# Shaping a minibinder against a sigma-70 region 2 protein

The starting design was a 66-residue minibinder with four helices, set against an RNA polymerase sigma-70 region 2 domain-containing protein from an Actinomycetes bacterium.

Target: MPGDRLSATPHRCPGFVTDLVLRCADGEEEALGRLVDLFLPWVLGVVGEASSLMTDALAVEAFGRMWREAPGFDPKLGGAVAWVLEQARLTRVDTLRRGGLRSATAGD

Starting binder: MSAAELARRFAKSMTAEQRREFLDLLERLDELDEEEMRELMRRSIEKFGGPHGEYLKLVFRDILEQ

Predicted starting complex, target first:
Amino acid sequence: MPGDRLSATPHRCPGFVTDLVLRCADGEEEALGRLVDLFLPWVLGVVGEASSLMTDALAVEAFGRMWREAPGFDPKLGGAVAWVLEQARLTRVDTLRRGGLRSATAGD
Amino acid sequence: MSAAELARRFAKSMTAEQRREFLDLLERLDELDEEEMRELMRRSIEKFGGPHGEYLKLVFRDILEQ
Repeated sequence: MPGDRLSATPHRCPGFVTDLVLRCADGEEEALGRLVDLFLPWVLGVVGEASSLMTDALAVEAFGRMWREAPGFDPKLGGAVAWVLEQARLTRVDTLRRGGLRSATAGD
Repeated sequence: MSAAELARRFAKSMTAEQRREFLDLLERLDELDEEEMRELMRRSIEKFGGPHGEYLKLVFRDILEQ
């Protein structure tokens, strides 16, 4: 038996979520749809913390970000689940920065 | 009821503890091989039940049947 098994070289099967992100990077829209199906509850929860009124629009923004940023995803640097949640968190951060500025200028 | 509607109800009904449990589940999915992943999902569908279980069936049935 060689020291390498066929499945062991680069080879590690990508995890389920990792595979979806990599397929998004390859332009497969169905993979994005599956990411939406998987993560919509969390993305809604994360972005809803920034604005309950804008929650749906912010969720769309978060998944749009995932689509655009998927080519830069590197599974060697971190897990896909953490990466997906980071995209939602960055969308929330951007919204809070804008909301903070608006809150400073607008009253009730 | 669509998957998006179930997801919205799921998100609104989850406690912080349930949210953390579900994130742990998703992270384990990404570390398991396909056969282990399918088994974990079947167990989770049974565990959550109700609207949460229906959501998981919709999302994972399609993927697991590939």

The binder's first helix lay across target Leu40, Pro41 and Leu44. Its second covered target Phe39, Trp42, Val81 and Leu85, with binder Asp30 hydrogen bonding to the target backbone from Phe16 to Thr18. The third and fourth helices met target Phe16, and the fourth also reached Arg34, Asp37 and Leu38.

All structures and binding effects here are computational predictions, not measurements. Each candidate carried one or more swaps in the binder and was compared with the working design, the best one up to that point.

## 1. Positions 19, 23, 55 and 59

Swapping arginine 19 to glutamate, leucine 23 to glutamate, tyrosine 55 to phenylalanine and valine 59 to isoleucine was predicted to diminish binding. The candidate could not be placed reliably. Acids replaced side chains that had touched target Trp42, and Phe55 lacked the hydroxyl that could bond to the backbone of target Asp37 and Leu38. Either might have hurt, and the starting design stayed.

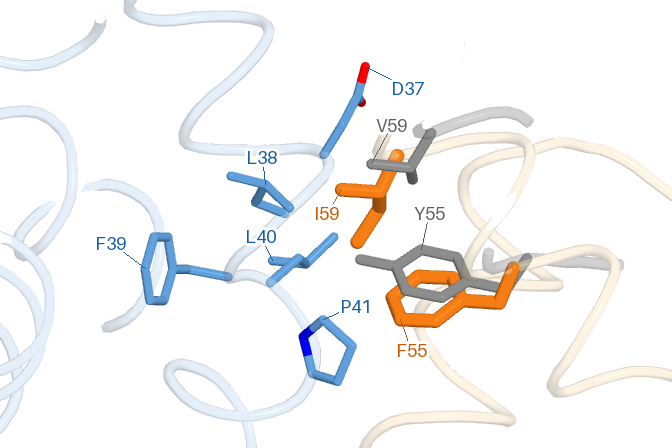
Tyrosine 55 to phenylalanine and valine 59 to isoleucine on the earlier pose near target Asp37, Leu38 and Pro41, with old side chains gray, new ones orange and target residues blue. Throughout, dashed lines are the polar contacts of just the one model drawn; a bond that most other predictions lack is treated as absent in the text.

## 2. Positions 4, 7, 22 and 23

Alanine 4 to glycine, alanine 7 to isoleucine, phenylalanine 22 to histidine and leucine 23 to valine together were predicted to boost binding. Phe22 had rested on target Trp42, whereas His22 touched Pro41 and hydrogen bonded to the Leu38 backbone, something a phenyl ring cannot do. Ile7 reached target Asp37, Val23 kept Trp42 but left Leu85, and Gly4 made no lasting contact. Binder Lys12 also gained a salt bridge to target Asp56. No swap could claim the credit alone, and all four entered the working design.

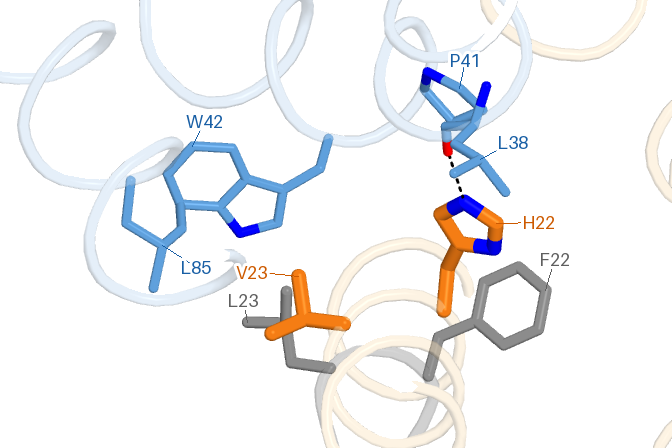
Leucine 23 to valine and phenylalanine 22 to histidine beside target Leu38, Pro41, Trp42 and Leu85.

## 3. Positions 11 and 37

Changing alanine 11 to valine and methionine 37 to valine was predicted to diminish binding, and neither was kept. No dependable pose emerged. A branched side chain may have crowded target Leu40 and Pro41, where Ala11 had sat, or the shorter Val37 may have fallen short of target Phe16.

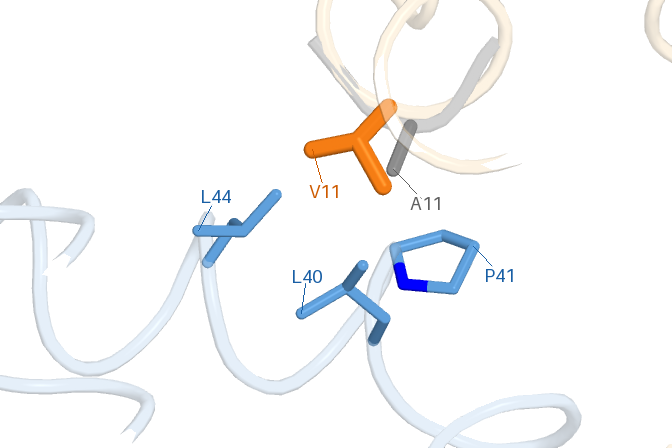
Alanine 11 to valine on the earlier pose near target Leu40, Pro41 and Leu44.

## 4. Positions 11, 23, 37 and 60

This candidate combined alanine 11 to leucine, valine 23 to asparagine, methionine 37 to alanine and phenylalanine 60 to aspartate. It was predicted to diminish binding greatly and was discarded. Its placement was uncertain, but the swaps stripped away oily surface that had met target Trp42, Phe16 and Leu38. Aspartate, which is costly to shield from water, was probably a poor substitute for the Phe60 ring.

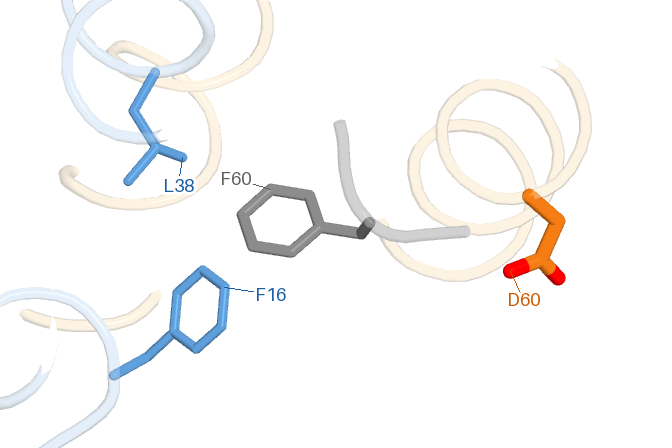
Phenylalanine 60 to aspartate on the earlier pose near target Phe16 and Leu38.

## 5. Position 63

On its own, isoleucine 63 to tyrosine was predicted to boost binding. Ile63 had touched target Phe16, and the longer tyrosine held that contact while reaching Arg34. An aromatic ring can lie favorably against both another ring and an arginine, which may explain the gain. Binder Leu29 and Met41 also joined in around target Phe16. Tyr63 was carried forward.

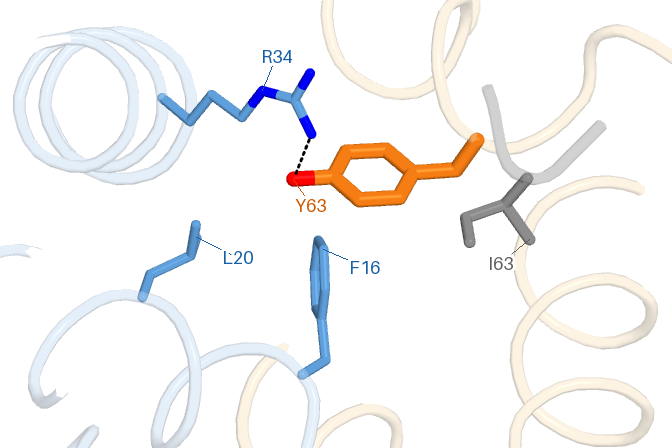
Isoleucine 63 to tyrosine beside target Phe16, Leu20 and Arg34.

## 6. Positions 8, 14, 19 and 63

Arginine 8 to lysine, methionine 14 to glutamate, arginine 19 to histidine and tyrosine 63 to arginine were jointly predicted to diminish binding. The binder settled in a different pose, without position 8's salt bridge to target Asp56 or position 14's contact with Pro41. Position 19 left target Trp42 and Gly45 for Glu86 and Arg89, while Arg63 only grazed Val60. The new contacts apparently did not repay the losses, and the working design stood.

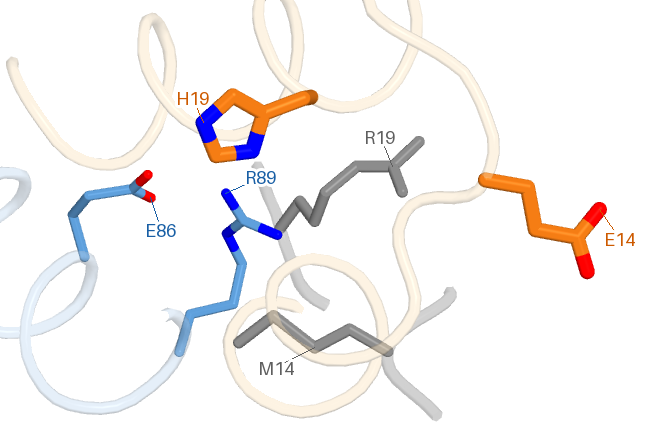
Arginine 19 to histidine and methionine 14 to glutamate, with the old binder laid onto the new pose and target Glu86 and Arg89 drawn.

## 7. Positions 11, 32 and 60

Alanine 11 to phenylalanine, leucine 32 to glutamine and phenylalanine 60 to tryptophan were predicted to diminish binding sharply, so they were dropped. The candidate found no convincing position. Leu32 had no regular contact with the target, which made added bulk against target Pro41, or against Phe16 and Leu38, the more obvious suspect.

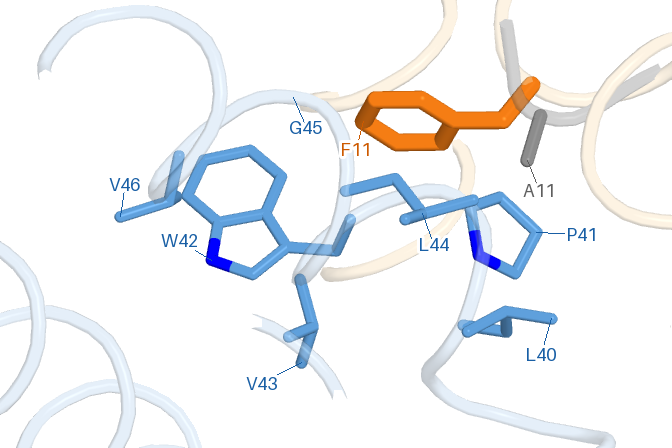
Alanine 11 to phenylalanine on the earlier pose beside the target stretch from Leu40 to Val46.

## 8. Positions 8, 14, 29 and 63

Next came arginine 8 to aspartate, methionine 14 to valine, leucine 29 to phenylalanine and tyrosine 63 to glutamate, a set predicted to diminish binding. Asp8 put a negative charge near target Asp56, where there had been a salt bridge, and Val14 only brushed Pro41. Phe29 and Glu63 both stayed on target Phe16. Glu63 also paired with target Arg34, but binder Asp62 lost its own bridge there, so this looked like an exchange of partners. None was retained.

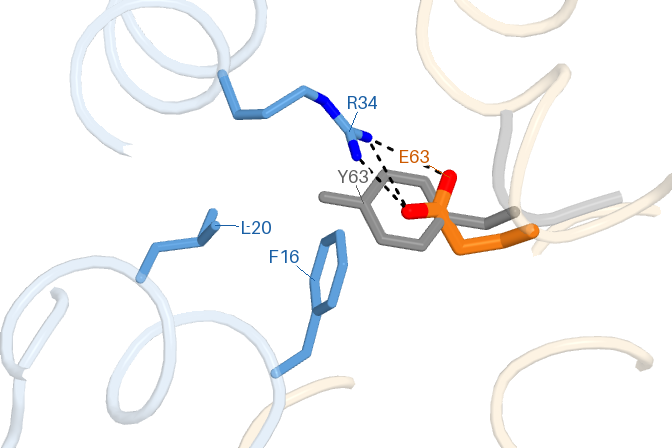
Tyrosine 63 to glutamate beside target Phe16, Leu20 and Arg34.

## 9. Positions 8, 11 and 12

With arginine 8 to lysine, alanine 11 to phenylalanine and lysine 12 to leucine, the prediction was for diminished binding. Lys8 preserved the salt bridge to target Asp56 and Phe11 still touched Pro41. Leu12, however, traded its predecessor's bridge to Asp56 for contact with target Leu44, and binder Ile7 lost target Asp37. The large ring may have nudged the first helix out of place. The working design was unchanged.

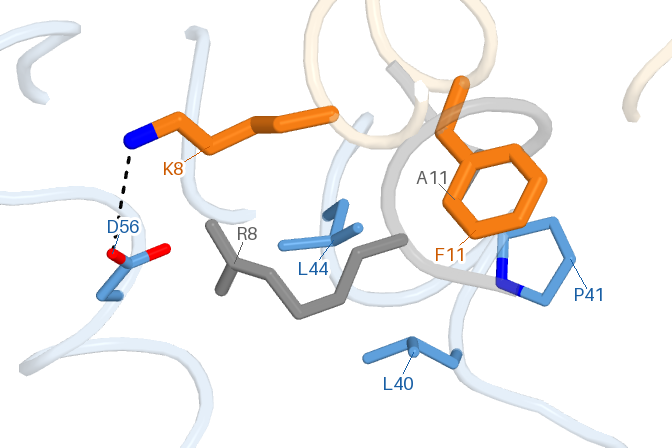
Alanine 11 to phenylalanine and arginine 8 to lysine beside target Leu40, Pro41, Leu44 and Asp56.

## 10. Position 26

The single swap of leucine 26 to phenylalanine was predicted to diminish binding greatly. Leu26 had nestled against target Leu38 and Phe39, and with phenylalanine the binder had no trustworthy pose. Both side chains are hydrophobic, so the trouble was probably the size and shape of the flat, rigid ring. Leucine stayed.

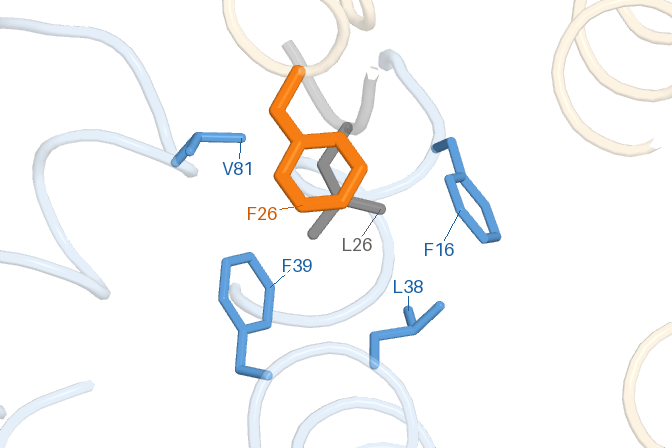
Leucine 26 to phenylalanine on the earlier pose among target Phe16, Leu38, Phe39 and Val81.

## 11. Positions 30, 33, 37 and 59

Aspartate 30 to serine, aspartate 33 to lysine, methionine 37 to aspartate and valine 59 to leucine were predicted to diminish binding severely and were set aside. No clear pose remained. Asp30 had bonded to the backbone of target Phe16, Val17 and Thr18, and a short, neutral serine could hardly replace its carboxylate. Putting a charge where Met37 had touched target Phe16 may have added to the cost.

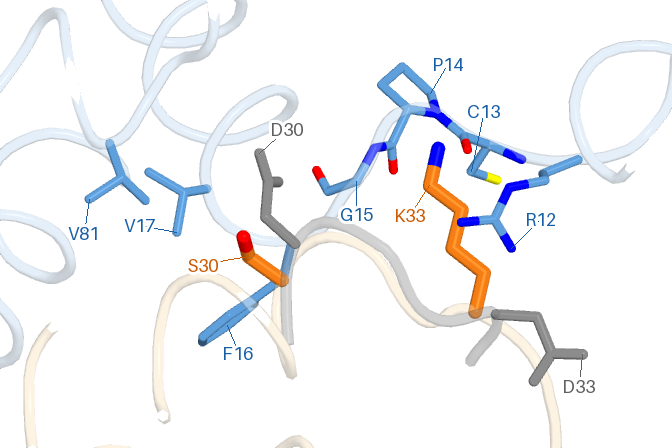
Aspartate 30 to serine and aspartate 33 to lysine on the earlier pose near the target stretch from Arg12 to Val17.

## 12. Position 29

Leucine 29 to tyrosine, made alone, was predicted to diminish binding by a wide margin. Both side chains touched target Phe16, so the contacts did not explain the drop. The ring that had helped at position 63 was not a general recipe for meeting Phe16, and Leu29 remained.

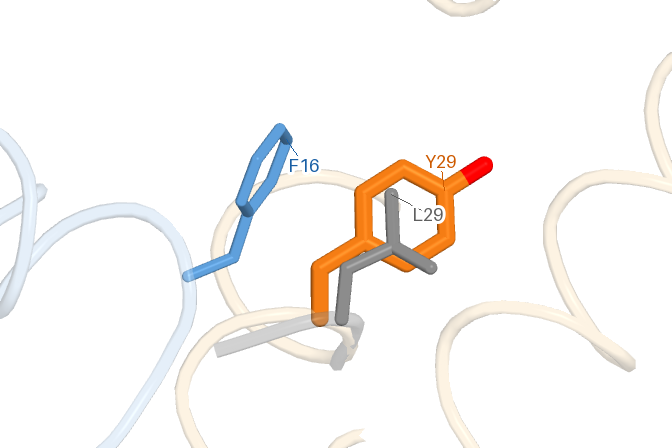
Leucine 29 to tyrosine beside target Phe16.

## 13. Positions 3 and 8

Alanine 3 to arginine, paired with arginine 8 to leucine, was predicted to boost binding. Ala3 had made no lasting contact, but the long, positive Arg3 formed a salt bridge with target Asp37. Position 8 gave up its bridge to target Asp56 and laid a leucine against Leu40. The first helix thus matched charge to charge and oil to oil, though the share of each swap was unknown. Both joined the working design.

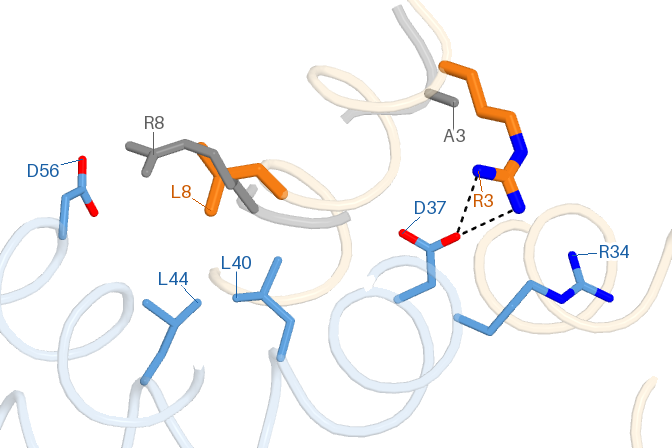
Arginine 8 to leucine and alanine 3 to arginine beside target Asp37, Leu40 and Asp56.

## 14. Positions 19, 26, 41 and 60

Together, arginine 19 to glutamine, leucine 26 to arginine, methionine 41 to phenylalanine and phenylalanine 60 to alanine were predicted to diminish binding steeply. The candidate could not be positioned with confidence and was dropped. Arg26 brought a charge to the spot facing hydrophobic target Leu38 and Phe39, while Ala60 removed another of Leu38's partners. Both were plausible causes.

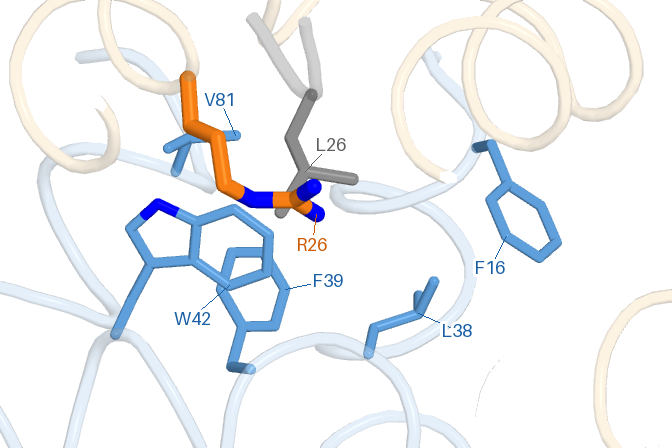
Leucine 26 to arginine among target Phe16, Leu38, Phe39, Trp42 and Val81.

## 15. Position 11

Alanine 11 to phenylalanine, now by itself, was predicted to diminish binding greatly. The ring kept target Leu40 and Pro41 and added Leu44, yet neighboring binder Lys12 lost its salt bridge to target Asp56. Touching more of the target was no guarantee of a better fit, perhaps because the bulk disturbed how the helix sat. The working design kept alanine.

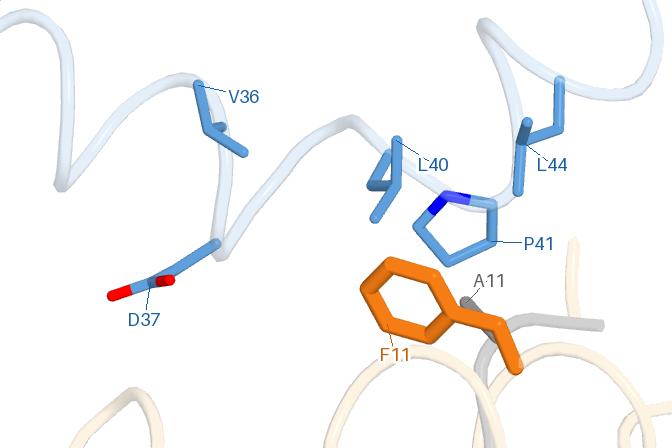
Alanine 11 to phenylalanine beside target Leu40, Pro41 and Leu44.

## 16. Positions 11, 22, 29 and 30

Alanine 11 to serine, histidine 22 to serine, leucine 29 to aspartate and aspartate 30 to tyrosine were predicted to diminish binding heavily. No reliable pose appeared, and the set was rejected. It removed the side chains that had bonded to the target backbone at Leu38 and from Phe16 to Thr18, and it replaced an oily partner of Phe16 with an acid. The blame could not be divided.

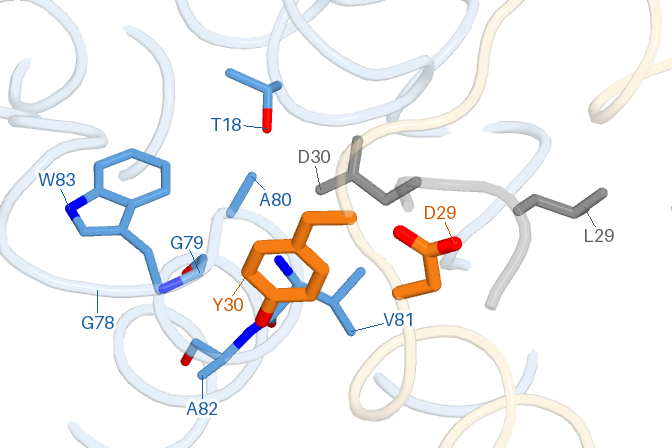
Aspartate 30 to tyrosine and leucine 29 to aspartate on the earlier pose near target Thr18, Ala80 and Val81.

## 17. Positions 11, 13 and 56

The combination of alanine 11 to serine, serine 13 to alanine and leucine 56 to methionine was predicted to boost binding, and all three were adopted. Ser11 touched target Leu40 and Pro41 just as alanine had, while binder positions 13 and 56 had no regular target contact before or after. The contacts left the gain unexplained. Alanine favors helices, so Ala13 may have steadied the binder itself.

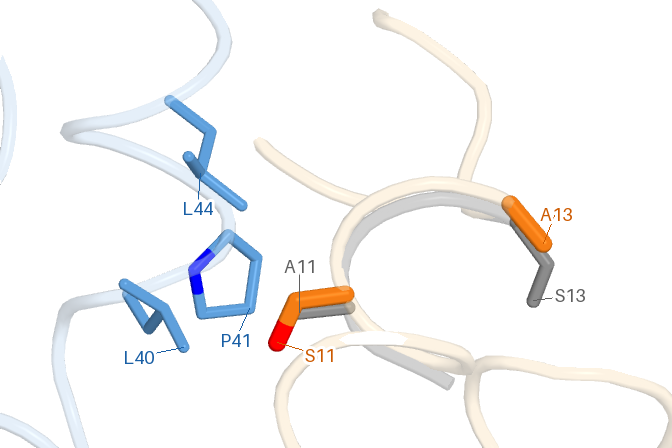
Alanine 11 to serine and serine 13 to alanine near target Leu40, Pro41 and Leu44.

## 18. Positions 30 and 41

Aspartate 30 to tyrosine with methionine 41 to phenylalanine was predicted to diminish binding greatly, and neither was kept. The pose became uncertain. A bulky tyrosine was unlikely to reproduce Asp30's hydrogen bonds to the target backbone, although a rigid ring replacing flexible Met41 beside target Phe16 may also have contributed.

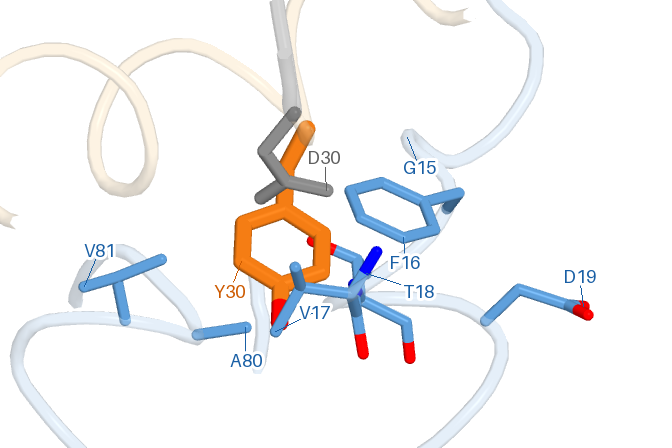
Aspartate 30 to tyrosine on the earlier pose near target Phe16, Val17, Thr18 and Val81.

## The final design

Candidate 17 was the best overall, with a confidently modelled interface and predicted binding far better than the start's. It had accumulated Arg3, Gly4, Ile7, Leu8, Ser11, Ala13, His22, Val23, Met56 and Tyr63.

Final binder: MSRGELILRFSKAMTAEQRREHVDLLERLDELDEEEMRELMRRSIEKFGGPHGEYMKLVFRDYLEQ

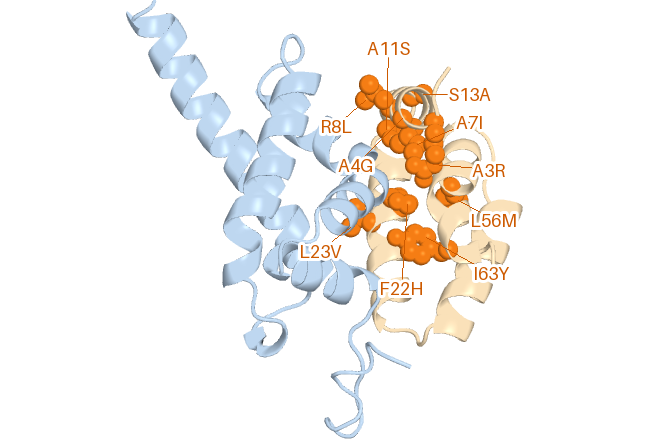
The whole final complex, with the target pale blue, the binder pale orange and side chains that differ from the start as orange spheres.

## What this target wants

The predictions favored hydrophobic cover of the right size. Binder Leu26 met target Leu38 and Phe39, with Phe60 also on Leu38 and Val23 on Trp42 and Leu85. Binder Leu29, Met37, Met41 and Tyr63 surrounded target Phe16. Single swaps supported tyrosine at 63, but leucine over phenylalanine at 26 and over tyrosine at 29.

They also favored polar groups that reach the target backbone: binder Asp30 at Phe16 through Thr18, His22 at Leu38, and Tyr55 at Asp37 and Leu38. Every candidate that replaced Asp30 was predicted to bind far worse, though always with other swaps present.

Along the first helix, the favored pattern was a small alanine or serine at 11 against target Leu40 and Pro41, leucine at 8, and positive Arg3 and Lys12 facing target Asp37 and Asp56. The predictions argued against large rings at binder positions 11, 26 and 29 and, less directly, against charges in the hydrophobic contacts or an acid beside target Asp56.